Designing a nanobody against an Allomuricauda maritima arabinanase domain protein

The target is the extracellular endo-alpha-(1->5)-L-arabinanase C-terminal domain-containing protein of Allomuricauda maritima: MYIEYMMRLYLAICKYLRALVQIRIYSKALIPLSIYFLLISCNSDEKQLIGKWKTLSIESERGNEIKDVDSDDYYQFNNDGTYMNSFQNSTYIGNWKLDKKSKKIELEYGLATFKGNYRLLQDSLFLELDKYILQRKDSVLGKILIKLEKN

The starting nanobody, numbered sequentially like the target, is: QVQLVESGGGVVQTGDSLMLSCTVSGHTSKIALSGWFRQTPRKQREFVAAIFKLGDFTIYGNSVKGRFTVSRDNAKNMVYLRMNSLKPEDTAVYFCAVANVVTGDLTNPEQYNYWGQGTQVTVSS

The two are predicted to dock like this:
């Protein structure tokens, strides 16, 4: 009861602070240091990432190719550092890691590790992953762009 | 249930090229990973190459990297292995395999749900 109330209050404060940052970015207003520290605590990217994300689109940068996605396609990011990707009835299970400082994500599928950029924007997640021949990580063939939406 | 049938094996000379095909039939909609393994009588089954449904990403065993190319044709339910610059060491029975779930260790044969019967490739000196 008390813990549930505290959690609801905490989530409401984090939601409000995120809204203020978006307004201030728009208005070029400075953010006080104290609000900045609260935002670091509220806006843990790992915490926001955890959960189920509907896959909206997968695009290849090189050919502007749009991969067909099923309405049931999703990513699930787990607190234990694992993830699951359901793509066209196929299942991929691996490990994920974020670097909040550089806004980098790593997705591991067995021997394959996919690195790239992520952007979290409320209930939207954008992944820009390097496409390359896995044994030649220095030979990037382009990027795969994945758009996701929180369920 | 999934059935796999390899074809295109045979006897070739050192330096030749050969393309193996794998016809995949049955309930193919869940296939997430398609791969090639090879086996000689004296050695364990060796990982050769694999291709993901997601993104068509490829991975190669160290002994074939740069010489072999794995590909697939989803419309035809075919998986291919193009083998260039063949060496006597490439002599083996080649197996096609598929997996419905990718769990991380692509080189472990236990990750693959269905296997073909194999096709013999012999490279003469």
């Amino acid at each position: 009861m008390y813990i549930e109330y505290m959690m609801r209050l905490y989530l409401a404060i984090c939601k409000y602070l995120r809204a203020l940052v978006q307004i201030r970015i728009y208005s070029k207003a400075l953010i006080p240091l104290s609000i900045y520290f609260l935002l670091i605590s509220c806006n843990s990217d790992e915490k926001q990432l955890i959960g189920k994300w509907k896959t909206l689109s997968i695009e290849s940068e090189r050919g502007n190719e749009i991969k067909d996605v099923d309405s049931d396609d999703y990513y699930q990011f787990n607190n234990d550092g694992t993830y699951m990707n359901s793509f066209q009835n196929s299942t991929y299970i691996g490990n994920w890691k974020l670097d909040k400082k550089s806004k980098k994500i790593e997705l591991e599928y067995g021997l394959a590790t996919f690195k790239g950029n992520y952007r979290l924007l409320q209930d939207s997640l954008f992944l820009e992953l390097d496409k390359y021949i896995l044994q030649r990580k220095d030979s990037v063939l382009g990027k795969i762009l994945i758009k996701l939406e929180k369920n | 249930q999934v059935q796999l049938v390899e074809s295109g094996g045979g006897v070739v000379q050192t330096g030749d090229s050969l393309m193996l095909s794998c016809t995949v039939s049955g309930h193919t909609s869940k296939i997430a990973l398609s791969g090639w393994f090879r086996q000689t009588p004296r050695k364990q089954r060796e990982f050769v190459a694999a291709i993901f449904k997601l993104g068509d990403f490829t991975i190669y065993g160290n002994s074939v990297k740069g010489r072999f190319t794995v590909s697939r044709d989803n419309a035809k339910n075919m998986v291919y292995l193009r083998m260039n610059s063949l060496k006597p060491e490439d002599t083996a029975v080649y197996f096609c395999a598929v997996a419905n779930v990718v769990t991380g260790d692509l080189t472990n044969p236990e990750q693959y749900n269905y296997w073909g019967q194999g096709t013999q490739v012999t490279v003469s000196s």

All structures and binding outcomes here are computed predictions rather than measurements.

1. Q: The binder's S29 grazes the target's Q88–S90, its K30 backbone hydrogen-bonds to target S90, and its K53 packs on target F87 and S90 and hydrogen-bonds to Q88, S90 and Y92. What do S29T, K30L and K53V do? A: The variant ranks far worse than the start, with no reliable bound structure. Valine cannot make lysine's side-chain hydrogen bonds, a plausible cause, though the mutations are not tested separately.

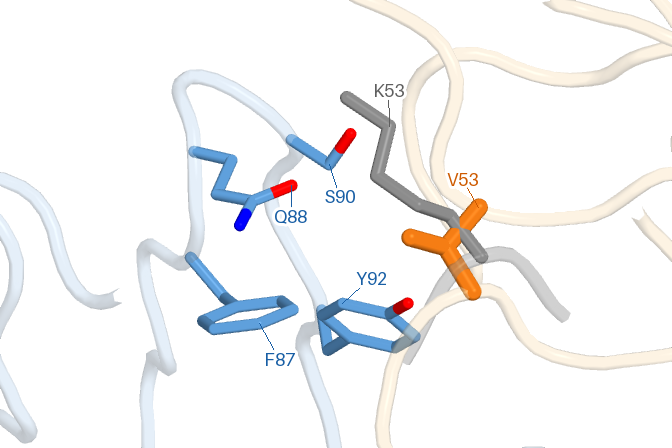
K53V beside target F87, Q88, S90 and Y92, with the old side chain gray, the new one orange and target residues blue. Dashes in these pictures mark polar contacts in a single prediction; only those that persist from model to model count as bonds in the text.

2. Q: The binder's G55, in CDR2, brushes target K131 and I144, and its T107, in CDR3, hardly reaches target L111. How do G55F and T107G fare? A: They are expected to enhance affinity greatly, and this becomes the best design so far. F55 packs on target I58, F114, I144 and I146, while the binder's F57 gives up I144. G107 stays peripheral, so the likelier explanation is a ring covering hydrophobic surface that glycine cannot reach.

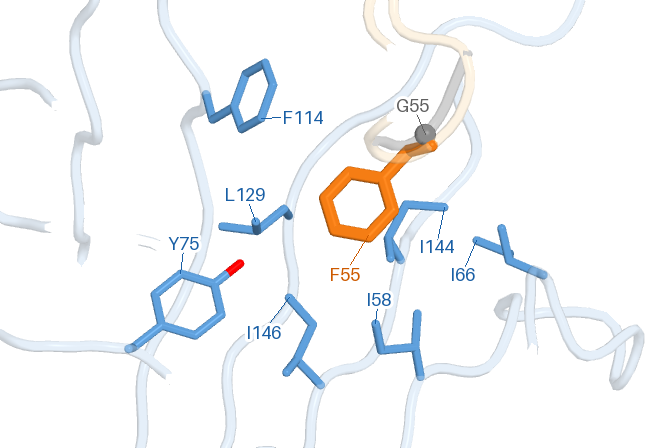
G55F with target I58, F114, I144 and I146.

3. Q: The binder's F57 rests on target A112 and F114, its G104 skims target Y109 and G110, and its Q111 has no lasting contact. What follows from F57W, G104P and Q111E? A: The design ranks better, and all three are carried forward. W57 packs on target F114 and L129 and hydrogen-bonds to the D130 backbone, which phenylalanine's side chain cannot do. P104 settles on target I93 and G94 and may stiffen CDR3, while E111 stays out of contact. Either new fit could outweigh the contacts that the binder's K53 loses.

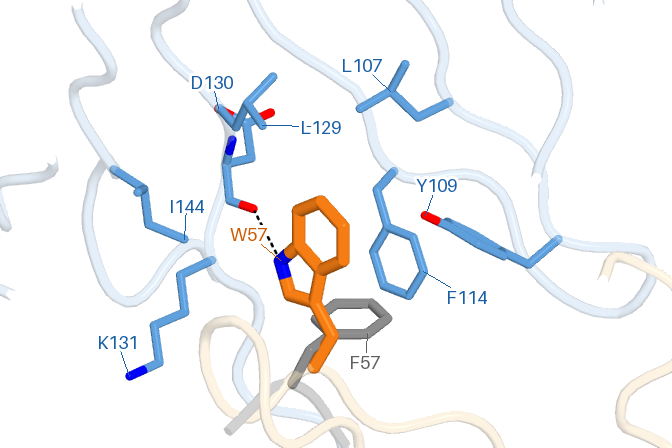
F57W with target F114, L129, D130 and K131.

4. Q: The binder's F52 lies against target Y92 and Y109, and its T103 only just meets target I93 and Y109. Do F52H and T103M help or hurt? A: They are expected to hurt badly, and no dependable complex emerges. Histidine keeps a ring but is smaller and more polar, which probably suits these tyrosines less well. The methionine may also contribute.

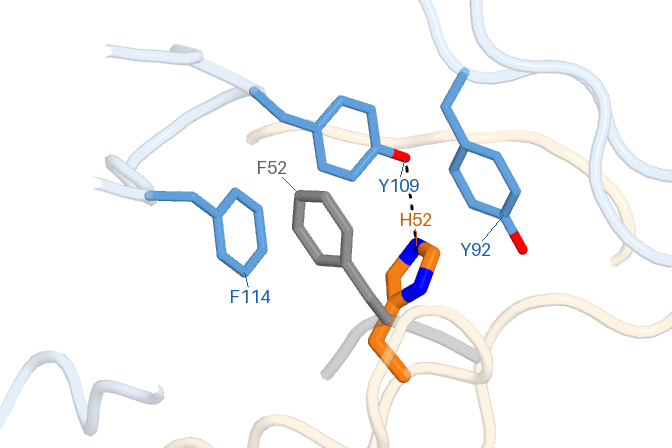
F52H with target Y92, Y109 and F114.

5. Q: The binder's L54 packs on target F87 and Y92, with a backbone hydrogen bond to Y92, and its S29 sits lightly against target Q88–S90. What about S29N and L54V? A: The pair ranks far below the best design so far. N29 remains marginal, and V54 keeps leucine's contacts and adds target Y109. However, the binder's W57 loses its bond to target D130, and its I59 leaves target F114. The shorter, branched valine may shift how CDR2 sits.

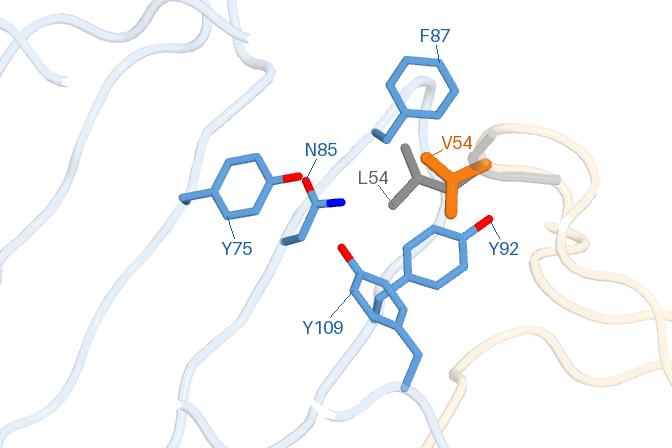
L54V with target F87, Y92 and Y109.

6. Q: The binder's A32 contacts target S90 and Y92, its F55 covers target I58, I144 and I146, and its L106 leans on target L111. What is the effect of A32D, F55H and L106V? A: The set is predicted to be severely damaging and yields no credible bound model. A charge in a close-packed spot, a polar ring among isoleucines and a shortened aliphatic side chain could each be responsible.

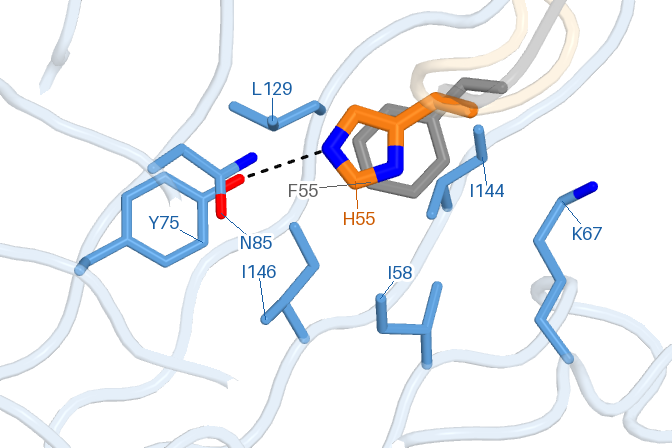
F55H with target I58, I144 and I146.

7. Q: The binder's K30 bonds to target S90 through its backbone, its D56 grazes target K131, and its L106 packs on target L111. Where do K30G, D56E and L106A leave the design? A: Affinity is expected to fall sharply. G30 retains the backbone bond, but E56 comes close to the target's E65, also negative, and A106 touches target G110 instead of L111. The binder's W57 also loses its bond to target D130. Repulsion and reduced packing are both reasonable suspects.

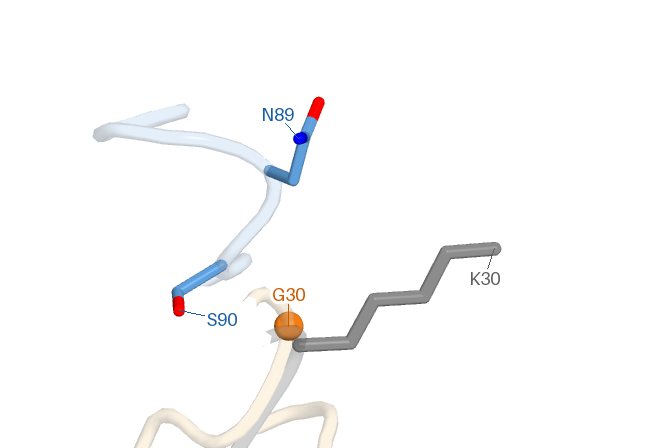
K30G with target N89 and S90.

8. Q: The binder's S29 skirts target Q88–S90, its I31 backbone bonds to target S90, and its P104 sits on target I93 and G94. How does a variant with S29Y, I31L and P104V rank? A: It ranks much worse, even though Y29 packs on target N89 and hydrogen-bonds to D70 and N89, and L31 keeps the backbone bond. V104 leaves proline's site and only brushes target G110 and L111, and the bond from binder W57 to target D130 disappears. New polar contacts at the edge apparently do not repay these losses.

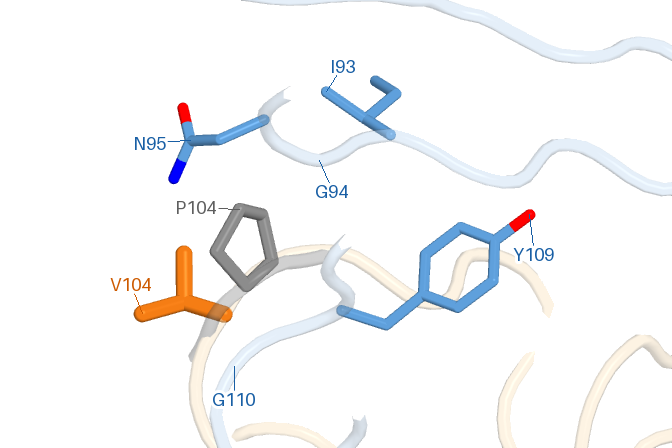
P104V with target I93, G94 and G110.

9. Q: The binder's I59 packs on target L111, A112 and F114, while its L33 and A99 have no persistent partner. What comes of L33I, I59V and A99G? A: They are predicted to be advantageous and join the best design so far. V59 keeps target L111 and A112, and target F114 now meets the binder's F52. The binder's K53 regains its backbone bond to target Y92. A smaller residue at 59 may let CDR2 settle, but I33 and G99, still out of contact, could act by reshaping the loops.

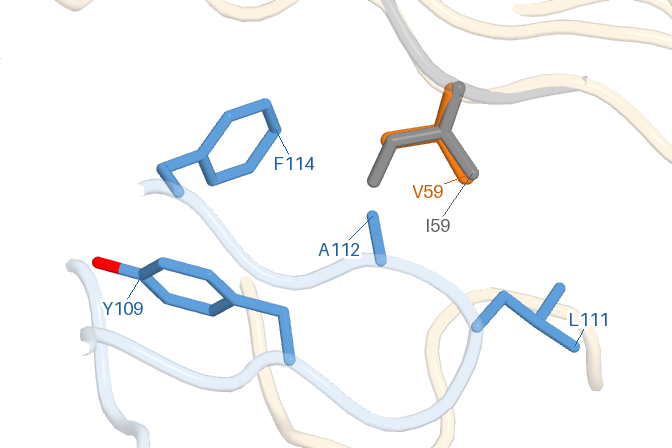
I59V with target L111, A112 and F114.

10. Q: The binder's F52 now touches target Y92, Y109 and F114, and its F55 lies on target I58, I144 and I146. What happens with F52G and F55S? A: Affinity is expected to drop steeply, and the modelling finds no convincing placement. Removing both rings probably leaves the aromatic and aliphatic patches uncovered, though the share of each is unknown.

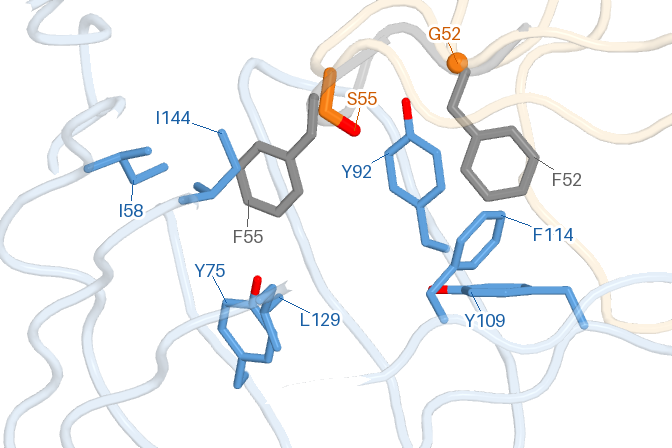
F55S and F52G, laid onto the earlier design's pose, with target I58, Y92, Y109, F114 and I144.

11. Q: The binder's W57 packs on target F114, L129 and K131 and bonds to the D130 backbone. Its D56 just reaches target K131, and its N100 just reaches target S90 and T91. How do D56V, W57A and N100D compare with the best design so far? A: They rank far worse. A57 retains only target F114, while V56 grazes target K67 and D100 remains marginal. Losing tryptophan's broad face and hydrogen-bond donor is the most evident explanation, although it is not isolated.

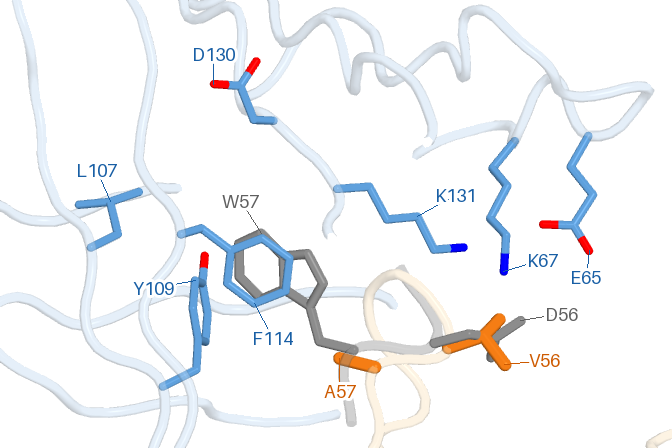
W57A and D56V with target K67, F114, D130 and K131.

12. Q: The binder's F55 contacts target I58, I144 and I146, and its P104 rests on target G94. What is predicted for F55G and P104R? A: They are expected to hurt greatly, leaving no trustworthy bound arrangement. Glycine gives up the ring's packing, but the starting design has a modelled complex with G55. That suggests a bulky, charged arginine in proline's place adds to the harm.

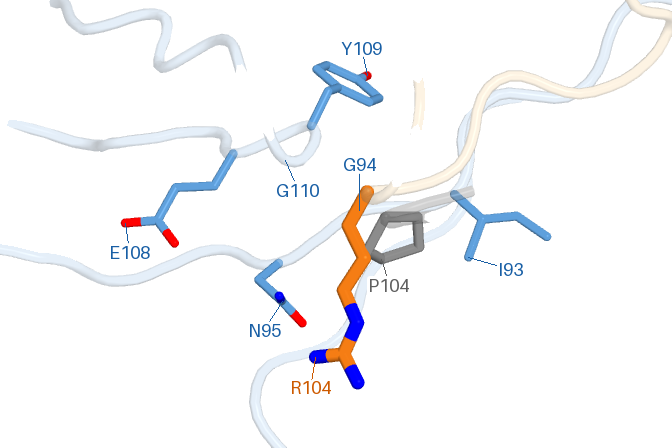
P104R with target I93, G94, Y109 and G110.

13. Q: The binder's V102 pairs its backbone with target T91 and I93 and packs on Y92 and Y109. Its S29 and G107 lightly touch target Q88–S90 and L111, respectively. What do S29N, V102M and G107L bring? A: The combination is predicted to be strongly damaging. M102 preserves valine's contacts, N29 changes little, and L107 gains packing on target L111. Yet the binder's F52, F55 and W57 lose target F114, I146 and L129, respectively. Extra bulk in CDR3 may displace the CDR2 rings.

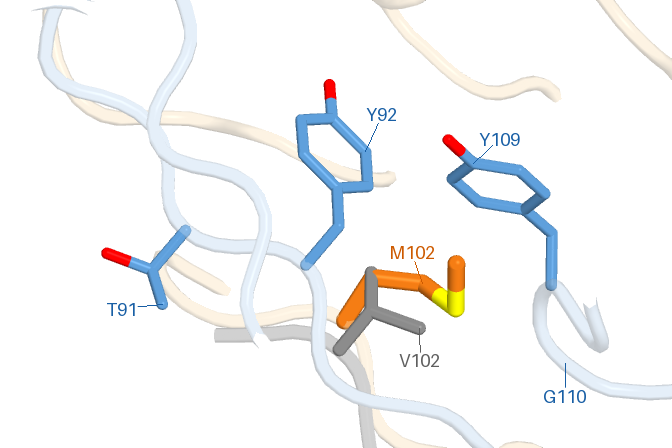
V102M with target T91, Y92 and Y109.

14. Q: The binder's F52 meets target Y92, Y109 and F114, its F55 meets target I58, I144 and I146, and its V101 meets target T91 and I93. How do F52S, F55V and V101S turn out? A: They rank much worse, without a well-defined complex. All three reduce nonpolar surface. Valine at 55 is still hydrophobic but may be too short, although the two serines could account for the result themselves.

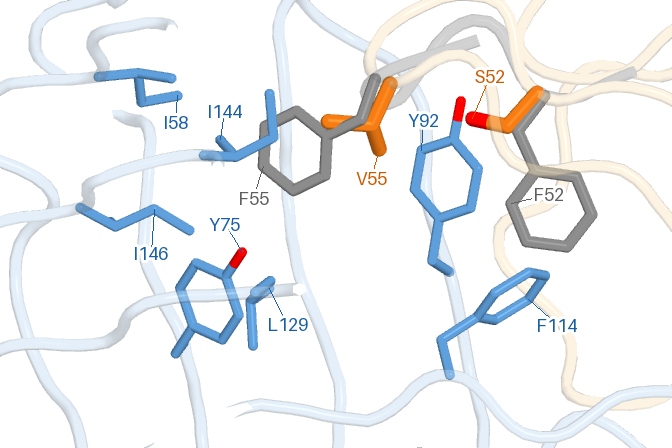
F55V and F52S, laid onto the earlier design's pose, with target I58, Y92, F114, I144 and I146.

15. Q: The binder's V59 packs on target L111 and A112, its V102 lies along target T91–I93 and against Y109, and its G107 brushes target L111. What results from V59D, V102R and G107S? A: They are expected to reduce affinity greatly, and the binder's placement becomes uncertain. Both valines give way to charged residues at largely nonpolar contacts, where shedding water is probably costly.

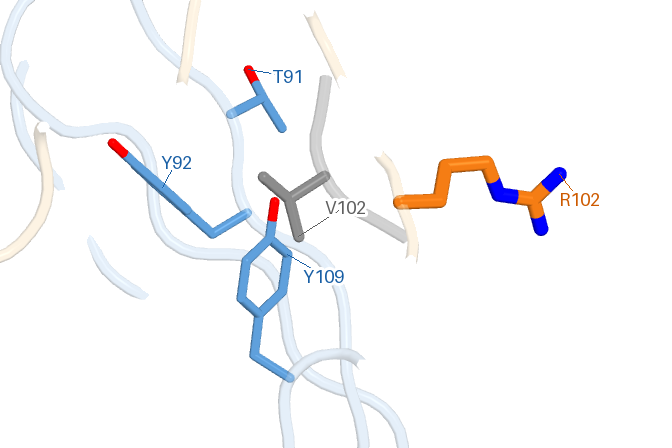
V102R with target T91, Y92 and Y109.

16. Q: The binder's L54 packs on target F87 and Y92 and bonds to Y92 through its backbone. Its T58 grazes target F114, and its N100 grazes target S90 and T91. What do L54D, T58L and N100G do? A: The variant ranks far worse and gives no reliable bound structure. A carboxylate against aromatic rings is the likeliest mismatch, though the other mutations could disturb the loops.

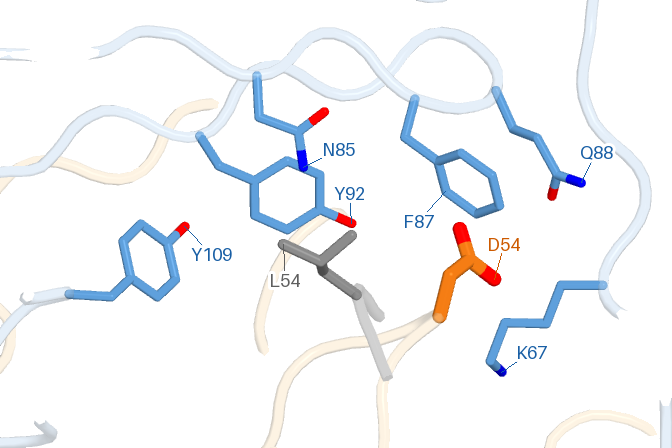
L54D with target F87, Y92 and Y109.

The best design overall comes from step 9 and carries L33I, G55F, F57W, I59V, A99G, G104P, T107G and Q111E. It ranks far better than the start, and its interface is predicted with confidence.

Its sequence is: QVQLVESGGGVVQTGDSLMLSCTVSGHTSKIAISGWFRQTPRKQREFVAAIFKLFDWTVYGNSVKGRFTVSRDNAKNMVYLRMNSLKPEDTAVYFCAVGNVVTPDLGNPEEYNYWGQGTQVTVSS

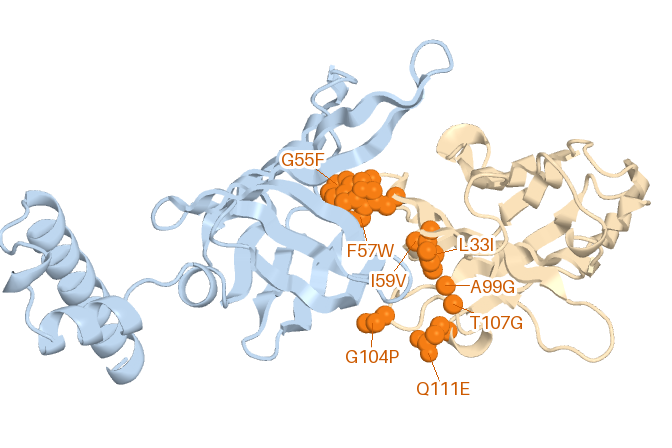
The final complex, with the target pale blue, the binder pale orange and side chains that differ from the start as orange spheres.

What does this target want from a binder? The predictions favor hydrophobic packing from CDR2: phenylalanine at 52 against target Y92, Y109 and F114, leucine at 54 against F87 and Y92, phenylalanine at 55 over I58, I144 and I146, and tryptophan at 57, reaching L129 and the D130 backbone. They also favor a compact valine at 59 beside target L111 and A112.

In CDR3, the preferred residues are valines at 101 and 102 along target T91–I93, proline at 104 on G94, and leucine at 106 on Y109 and L111. Hydrogen bonds from the binder's K53 and the backbone of its residues 30–32 and 102 complete the interface along target Q88–I93.

The predictions argue against shrinking the CDR2 rings or making them polar, placing charges on nonpolar patches, bringing an acid near target E65, and adding bulk at both binder positions 102 and 107. Since every step combines mutations, these single-position preferences remain inferences.